User: What surface does this minibinder cover on its target, the zinc resistance-associated protein from Pseudomonadota?

Target: MMDDDMMGMMGGMMHGSGPIGMLDLTDDQRAKINKIQDEQRKKNWDAMGKIMDEQSKLRDLYAADKRDPKIIGAVYGTIFNLKRQMIEATIDAQNRMEALLTDQQRQELKQSRRGTGGSRMGPGGARGGMMR

Starting binder: MTREEMKERFFEIADDAAEIYGFYPEDQLDYLARFAASDLLDELVIILFGMLGGKISKKALEEMKKEAEEVMEEFVKEVRERLSQ

Folding the sequences together gives this model.
């Protein structure tokens, strides 16, 4: 169960910083980056809770004897909009954090980044149409 | 979907959530795990809906919910064991 990829993900989750936290940051850079990450997390945690509430509605709607496509579609629309907001906040936070880095630190981060953002963040072509 | 496939999918969802939507501090593990379980269950419901020609029984939904919760609990246990090392 716990292969190298799973151990890498657990390490990132446990530290809460992701790839940018692995850089050799000055104390000033780290303080500012932590503040940006904390602001982003608060927004995204609120959105994740709302997504889970909407997903609970979907499960009931799919199990109903009659399924209204407009009602189901509206719930999906809410979920998609919440995920869009989370992605926007994450990209904005990443941009602000990267602006605090030196050119050398940015190159190190670029080399360490996971490559296929489209397959993780885009439409679900790699994942059968489900959003990530 | 087998239990092992559910575990792999759960891990992918949790990893994506941590990376795409923001990395979580250690004290938010339960919240991340609940999000991943809810997302996995949503995927299972859609798959089952397609396989069963548009009908999902209450029993099938409860069974899927139980399986997703068990996978979630295993994930949380494994992560916490790693943290204690």
């Amino acid at each position: 169960m716990m292969d190298d990829d799973m151990m890498g993900m657990m390490g990132g989750m446990m530290h809460g910083s992701g790839p940018i936290g692995m850089l050799d940051l000055t104390d000033d850079q780290r303080a500012k980056i932590n503040k940006i990450q904390d602001e982003q997390r608060k927004k995204n945690w609120d959105a994740m809770g709302k997504i889970m509430d909407e997903q609970s509605k979907l499960r009931d709607l799919y199990a109903a004897d009659k399924r209204d496509p407009k009602i189901i579609g509206a719930v999906y629309g809410t979920i998609f909009n919440l995920k869009r907001q989370m992605i926007e906040a994450t990209i904005d936070a990443q941009n602000r954090m990267e602006a605090l880095l030196t050119d050398q630190q940015r190159q190190e981060l670029k080399q360490s980044r996971r490559g296929t953002g489209g397959s993780r963040m885009g439409p679900g072509g790699a994942r059968g149409g489900m959003m990530r | 979907m087998t239990r092992e496939e559910m575990k792999e999918r759960f891990f992918e969802i949790a990893d994506d959530a941590a990376e795409i939507y923001g990395f979580y501090p250690e004290d938010q593990l339960d919240y991340l795990a609940r999000f991943a379980a809810s997302d996995l269950l949503d995927e299972l419901v859609i798959i089952l809906f397609g396989m069963l020609g548009g009908k999902i029984s209450k029993k099938a939904l409860e069974e899927m919910k139980k399986e997703a919760e068990e996978v979630m609990e295993e994930f949380v246990k494994e992560v916490r064991e790693r943290l204690s090392q």

Expert: It covers a mostly helical surface, rich in methionine and dotted with aromatic, polar and basic side chains. All structures and all rises or falls in binding here are computed, and none has been checked by measurement.

User: The binder's Glu19 forms a salt bridge with target Arg120. What does glutamine in its place do?

Expert: Computed binding holds level, so the starting design stays. Gln19 only grazes the target, suggesting that the bridge adds little.

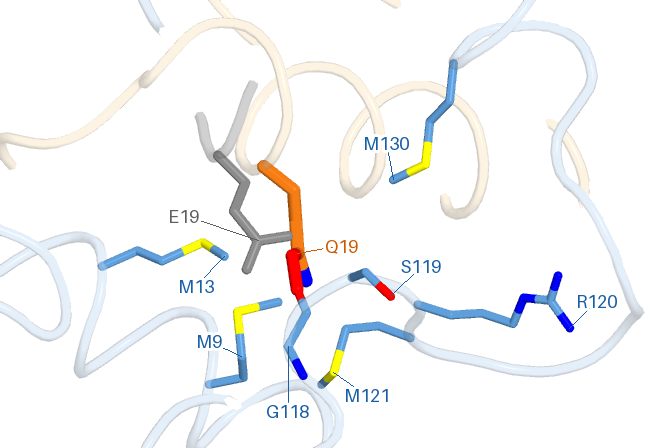
Glutamine in place of Glu19 near target Met9 and Arg120, with the old side chain gray, the new one orange and target residues blue. Dashes in these pictures mark polar contacts in a single prediction; the text follows the consensus of the predictions, so the two can differ.

User: And asparagine in place of Asp42, which rests against target Gln55?

Expert: This mutant is superior by the score and becomes the best design so far. Asn42 keeps that contact and hydrogen-bonds to target Arg59, which may outweigh the loss of a salt bridge between binder Asp39 and target Lys83.

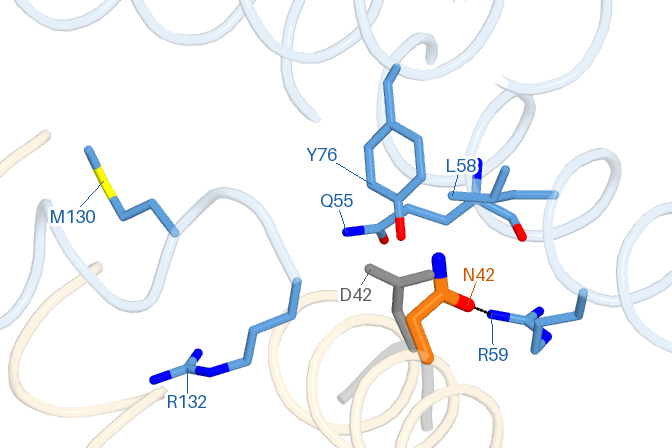
Asparagine in place of Asp42, near target Gln55 and Arg59.

User: What about glutamate in place of Arg9, near target Arg132, with arginine in place of Glu19, which touches target Arg120?

Expert: Computed binding goes down, and both are dropped. The binder shifts, Glu9 has no steady partner, and Arg19 just brushes target Thr90. Nearby target arginines may repel Arg19, though neither mutation is tested alone.

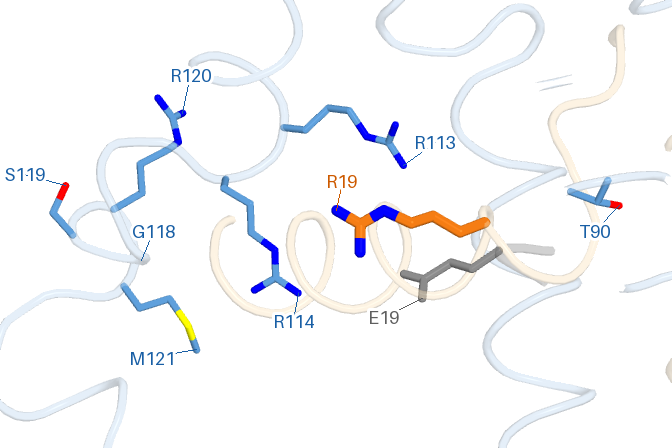
Arginine in place of Glu19, near target Thr90 and Arg120.

User: Ile20 has a backbone hydrogen bond to target Thr90. How does lysine fare there?

Expert: It is far inferior by the score and is discarded. No reliable placement emerges; perhaps a charge is hard to accommodate near target Ile87.

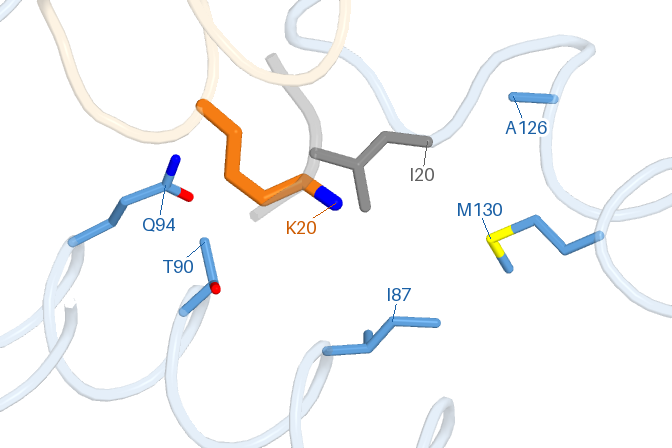
Lysine in place of Ile20, overlaid on the earlier pose near target Ile87 and Thr90.

User: Suppose arginine goes in place of Tyr31, and tyrosine in place of Arg82? On the target, Tyr31 touches Trp45 and Met52 and bonds to the backbone of Trp45 and Gly49, while Arg82 touches Met10.

Expert: Computed binding goes up, and both carry forward. Arg31 keeps all but the Gly49 bond, and Tyr82 meets target Met7, Met10 and Met14. Aromatic rings suit methionine, but either mutation could be responsible.

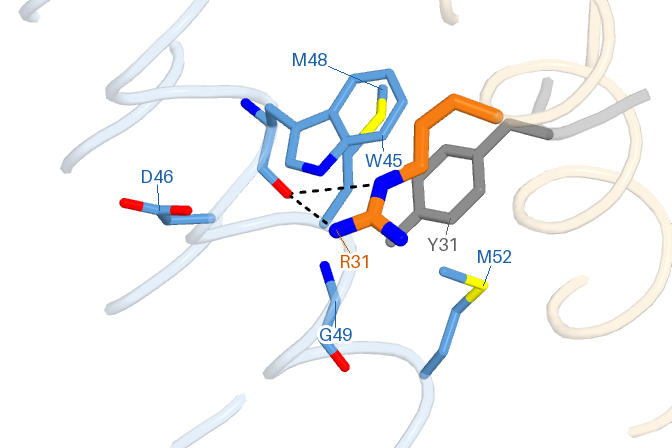
Arginine in place of Tyr31, near target Trp45 and Met52.

User: What of glutamine in place of Phe23, which contacts target Asn44, Trp45 and Met48, plus tyrosine in place of Asn42, which bonds to target Gln55 and Arg59?

Expert: The pair is far inferior by the score and is set aside. The binder cannot be placed with confidence. Losing either the ring's packing or the amide's bonds might explain it.

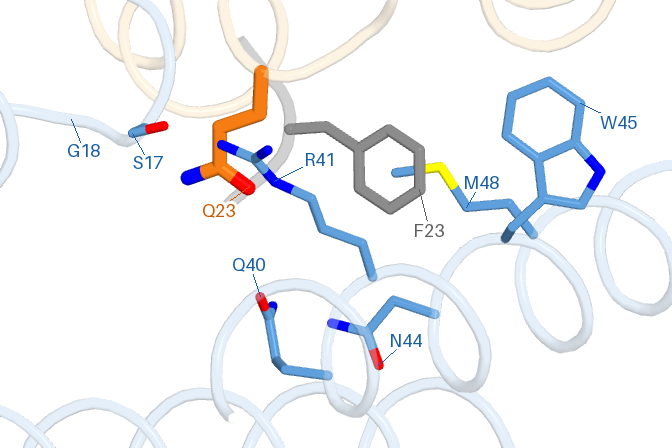
Glutamine in place of Phe23, overlaid on the earlier pose near target Asn44, Trp45 and Met48.

User: Ile56 touches target Ala63, and Leu61 target Arg59. What happens with methionine in place of Ile56 and aspartate in place of Leu61?

Expert: Computed binding goes down sharply, so neither stays. Met56 hardly reaches Ala63, and Asp61 makes no lasting contact. Nonpolar packing may matter more here than a charge opposite to arginine's.

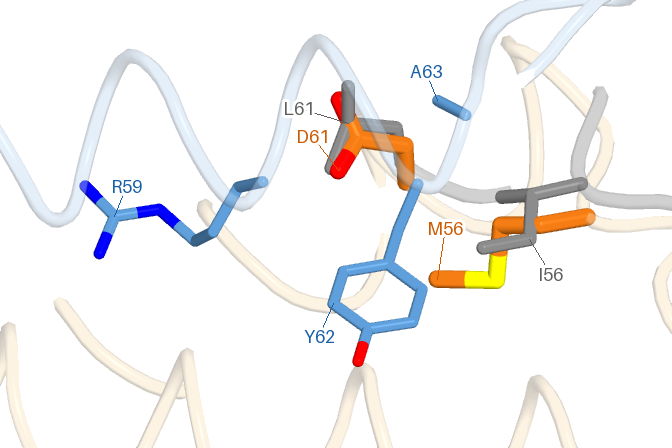
Methionine in place of Ile56 and aspartate in place of Leu61, near target Arg59, Tyr62 and Ala63.

User: And leucine in place of Pro25, which lies against target Met13 and Met14, with aspartate in place of Asn42, the partner of target Gln55 and Arg59?

Expert: By the score this mutant is far inferior, and it is dropped. The binder shifts, Leu25 meets target Gly16 and Arg41, and Asp42 only skims its neighbours. That fits the earlier preference for asparagine, though leucine may contribute.

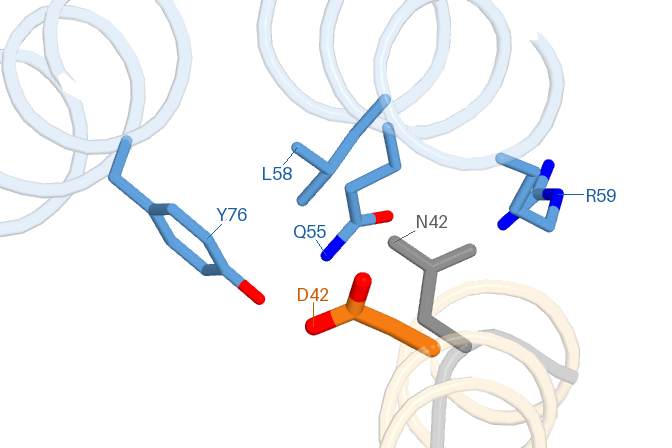
Aspartate in place of Asn42, near target Gln55, Leu58 and Arg59.

User: How about glycine in place of that same Pro25, with tyrosine in place of Gln28, which touches target Arg41?

Expert: Computed binding goes up, making this the best design so far. Tyr28 lies against target Arg41 and Trp45, while Gly25 makes little contact. Added aromatic packing or a freer loop could be the reason.

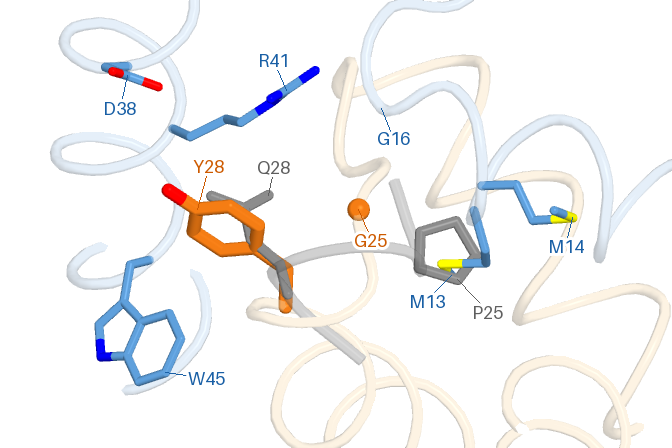
Tyrosine in place of Gln28 and glycine in place of Pro25, near target Met13, Arg41 and Trp45.

User: Gly25 grazes target Gly12, Met13 and Gly16. What does asparagine do in its place?

Expert: The two are comparable by the score, so glycine stays. Asn25 reaches target Arg41, but binder Tyr21 loses its bond to target Thr90, possibly an even trade.

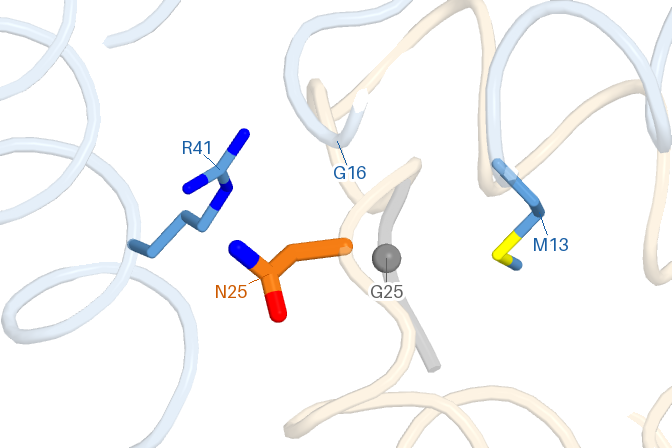
Asparagine in place of Gly25, near target Met13, Gly16 and Arg41.

User: What about glutamate in place of Asn42, bonded to target Arg59, and leucine in place of Phe75, which brushes target Met9?

Expert: The mutant is inferior by the score and is not kept. Glu42 bonds to target Gln55 and touches Leu58, and Leu75 meets target Met2. Losing the Arg59 bond is a plausible cause, though not an isolated one.

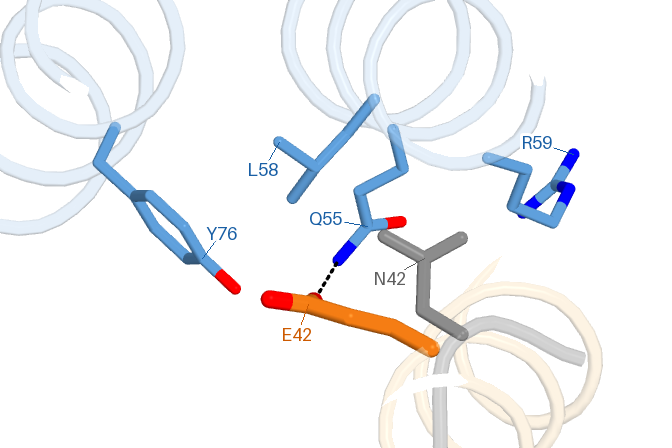
Glutamate in place of Asn42, near target Gln55, Leu58 and Arg59.

User: Ser38 touches target Met52 and hydrogen-bonds to target Gln55 and Arg59. What if histidine takes its place?

Expert: Computed binding is about unchanged, and serine stays. His38 retains a bond to Arg59 and adds one to the Met52 backbone, perhaps offsetting the lost Gln55 bond.

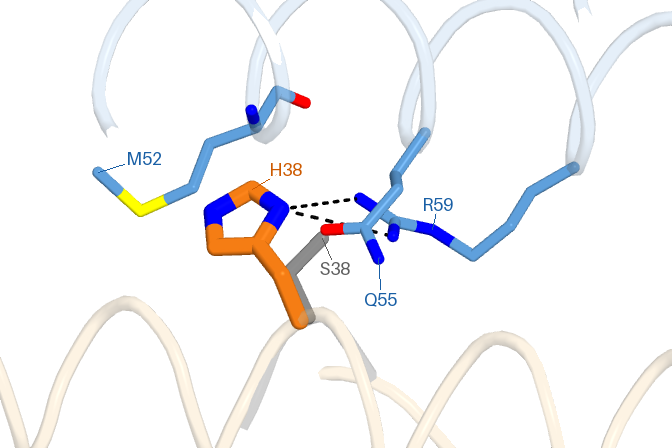
Histidine in place of Ser38, near target Met52, Gln55 and Arg59.

User: And glutamate in place of Tyr21, which sits against target Met48, Met86 and Ile87, with backbone bonds to target Gln40, Asn44 and Thr90?

Expert: Computed binding goes down steeply, so tyrosine remains. The binder shifts and Glu21 finds no stable contact, probably because a carboxylate cannot replace a ring on this nonpolar patch.

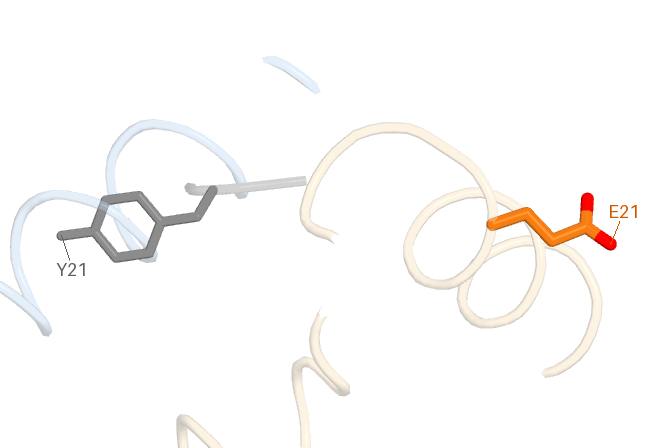
Glutamate in place of Tyr21, with the old binder overlaid on the new pose and no target residue near enough to draw.

User: What does arginine do in place of Ser38, beside target Met52, Gln55 and Arg59?

Expert: It is far inferior by the score and is dropped. Arg38 holds only Met52, and binder Asn42 also loses Arg59. Bulk or like charge may push that target arginine away.

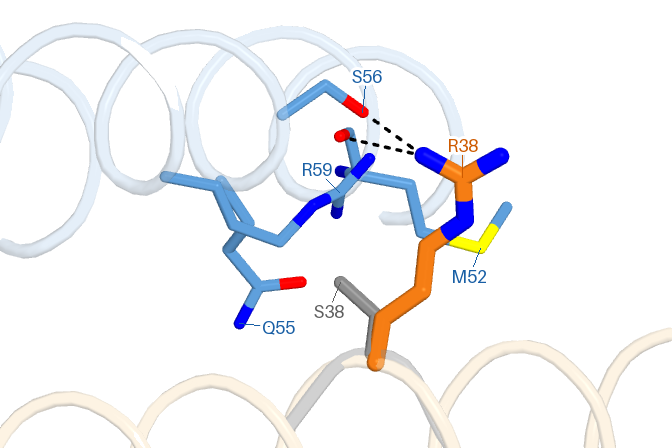
Arginine in place of Ser38, near target Met52, Gln55 and Arg59.

User: And leucine in place of the same Ser38?

Expert: Computed binding again goes far down, and serine stays. Leu38 touches only target Met52, and Asn42 again loses target Arg59. Since histidine preserves bonding to Arg59, that bonding seems to matter more than size.

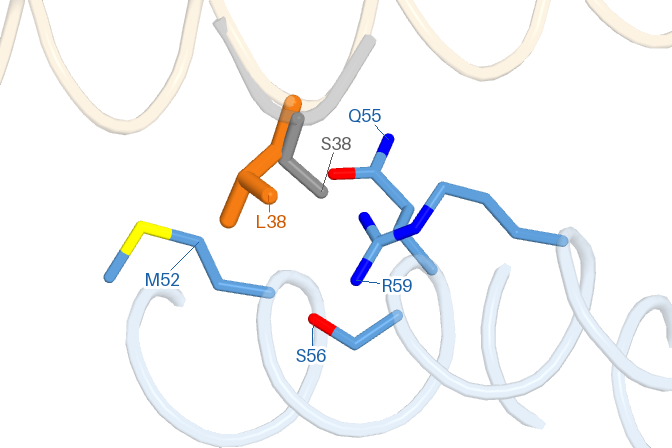
Leucine in place of Ser38, near target Met52, Gln55 and Arg59.

User: Gly22, in a binder loop, has a backbone bond to target Arg41. How does leucine fare in its place?

Expert: This mutant is far inferior by the score and is discarded. The binder sits differently, with no steady contact from Leu22. The turn may need a backbone shape that glycine adopts easily.

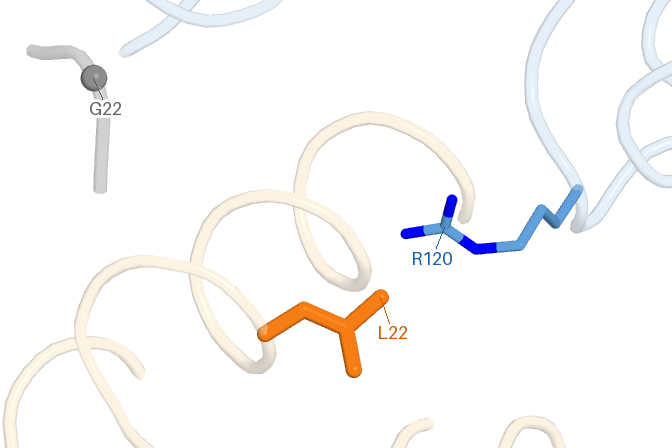
Leucine in place of Gly22, with the old binder overlaid on the new pose near target Arg120.

User: What about glutamate in place of Asp39, which hydrogen-bonds to target Gln55?

Expert: Computed binding goes up, and the mutation is kept. Glu39 retains that bond and forms a salt bridge with target Lys83, probably because its extra carbon lets it reach both.

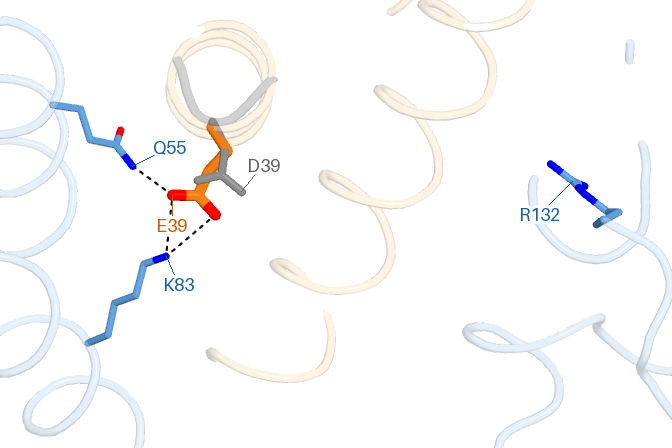
Glutamate in place of Asp39, near target Gln55 and Lys83.

User: And threonine in place of Ile20, now just brushing target Ile87 and Thr90, with valine in place of Ile46, which touches target Tyr62?

Expert: The mutant is about equal by the score, so the best design so far stands. Both smaller residues keep the same contacts, which likely explains the tolerance.

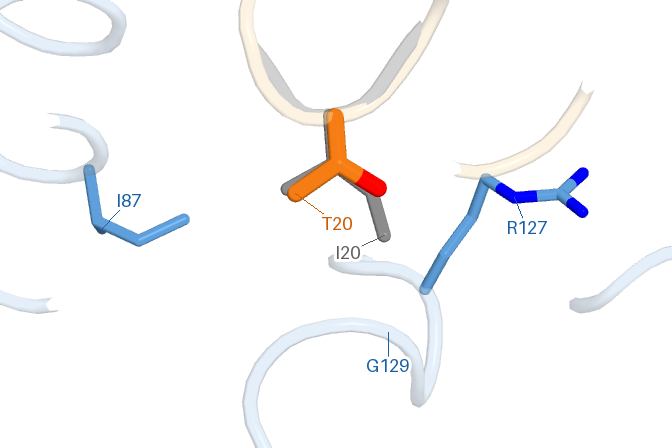
Threonine in place of Ile20, near target Ile87.

User: Which design is best overall?

Expert: The best is: MTREEMKERFFEIADDAAEIYGFYGEDYLDRLARFAASELLNELVIILFGMLGGKISKKALEEMKKEAEEVMEEFVKEVREYLSQ

It carries Gly25, Tyr28, Arg31, Glu39, Asn42 and Tyr82. It is far superior to the start by the score, and its interface is predicted with confidence.

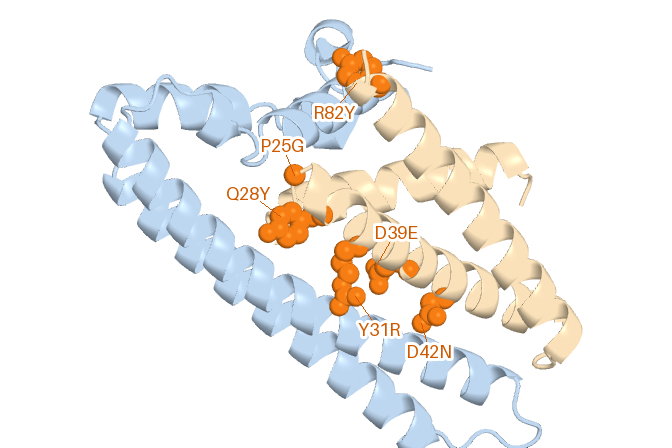
The final complex, with the target pale blue, the binder pale orange and the changed side chains as orange spheres.

User: What does this target want from a binder?

Expert: The predictions favor aromatic rings at binder positions 21, 23, 28 and 35, covering the target's nonpolar stretch around Trp45, Met48, Met52 and Met86, with glycine at 22 in the turn. They favor neutral hydrogen-bonding side chains at 38 and 42 facing target Arg59, and glutamate at 39 spanning target Gln55 and Lys83. Nonpolar residues at 45, 46, 49 and 61 complete the modelled interface around target Arg59 and Tyr62.

They disfavor lysine at 20, glutamate at 21, leucine at 22, and arginine or leucine at 38. Acids at 42 and 61 also look unfavorable, although only aspartate at 42 is compared on its own.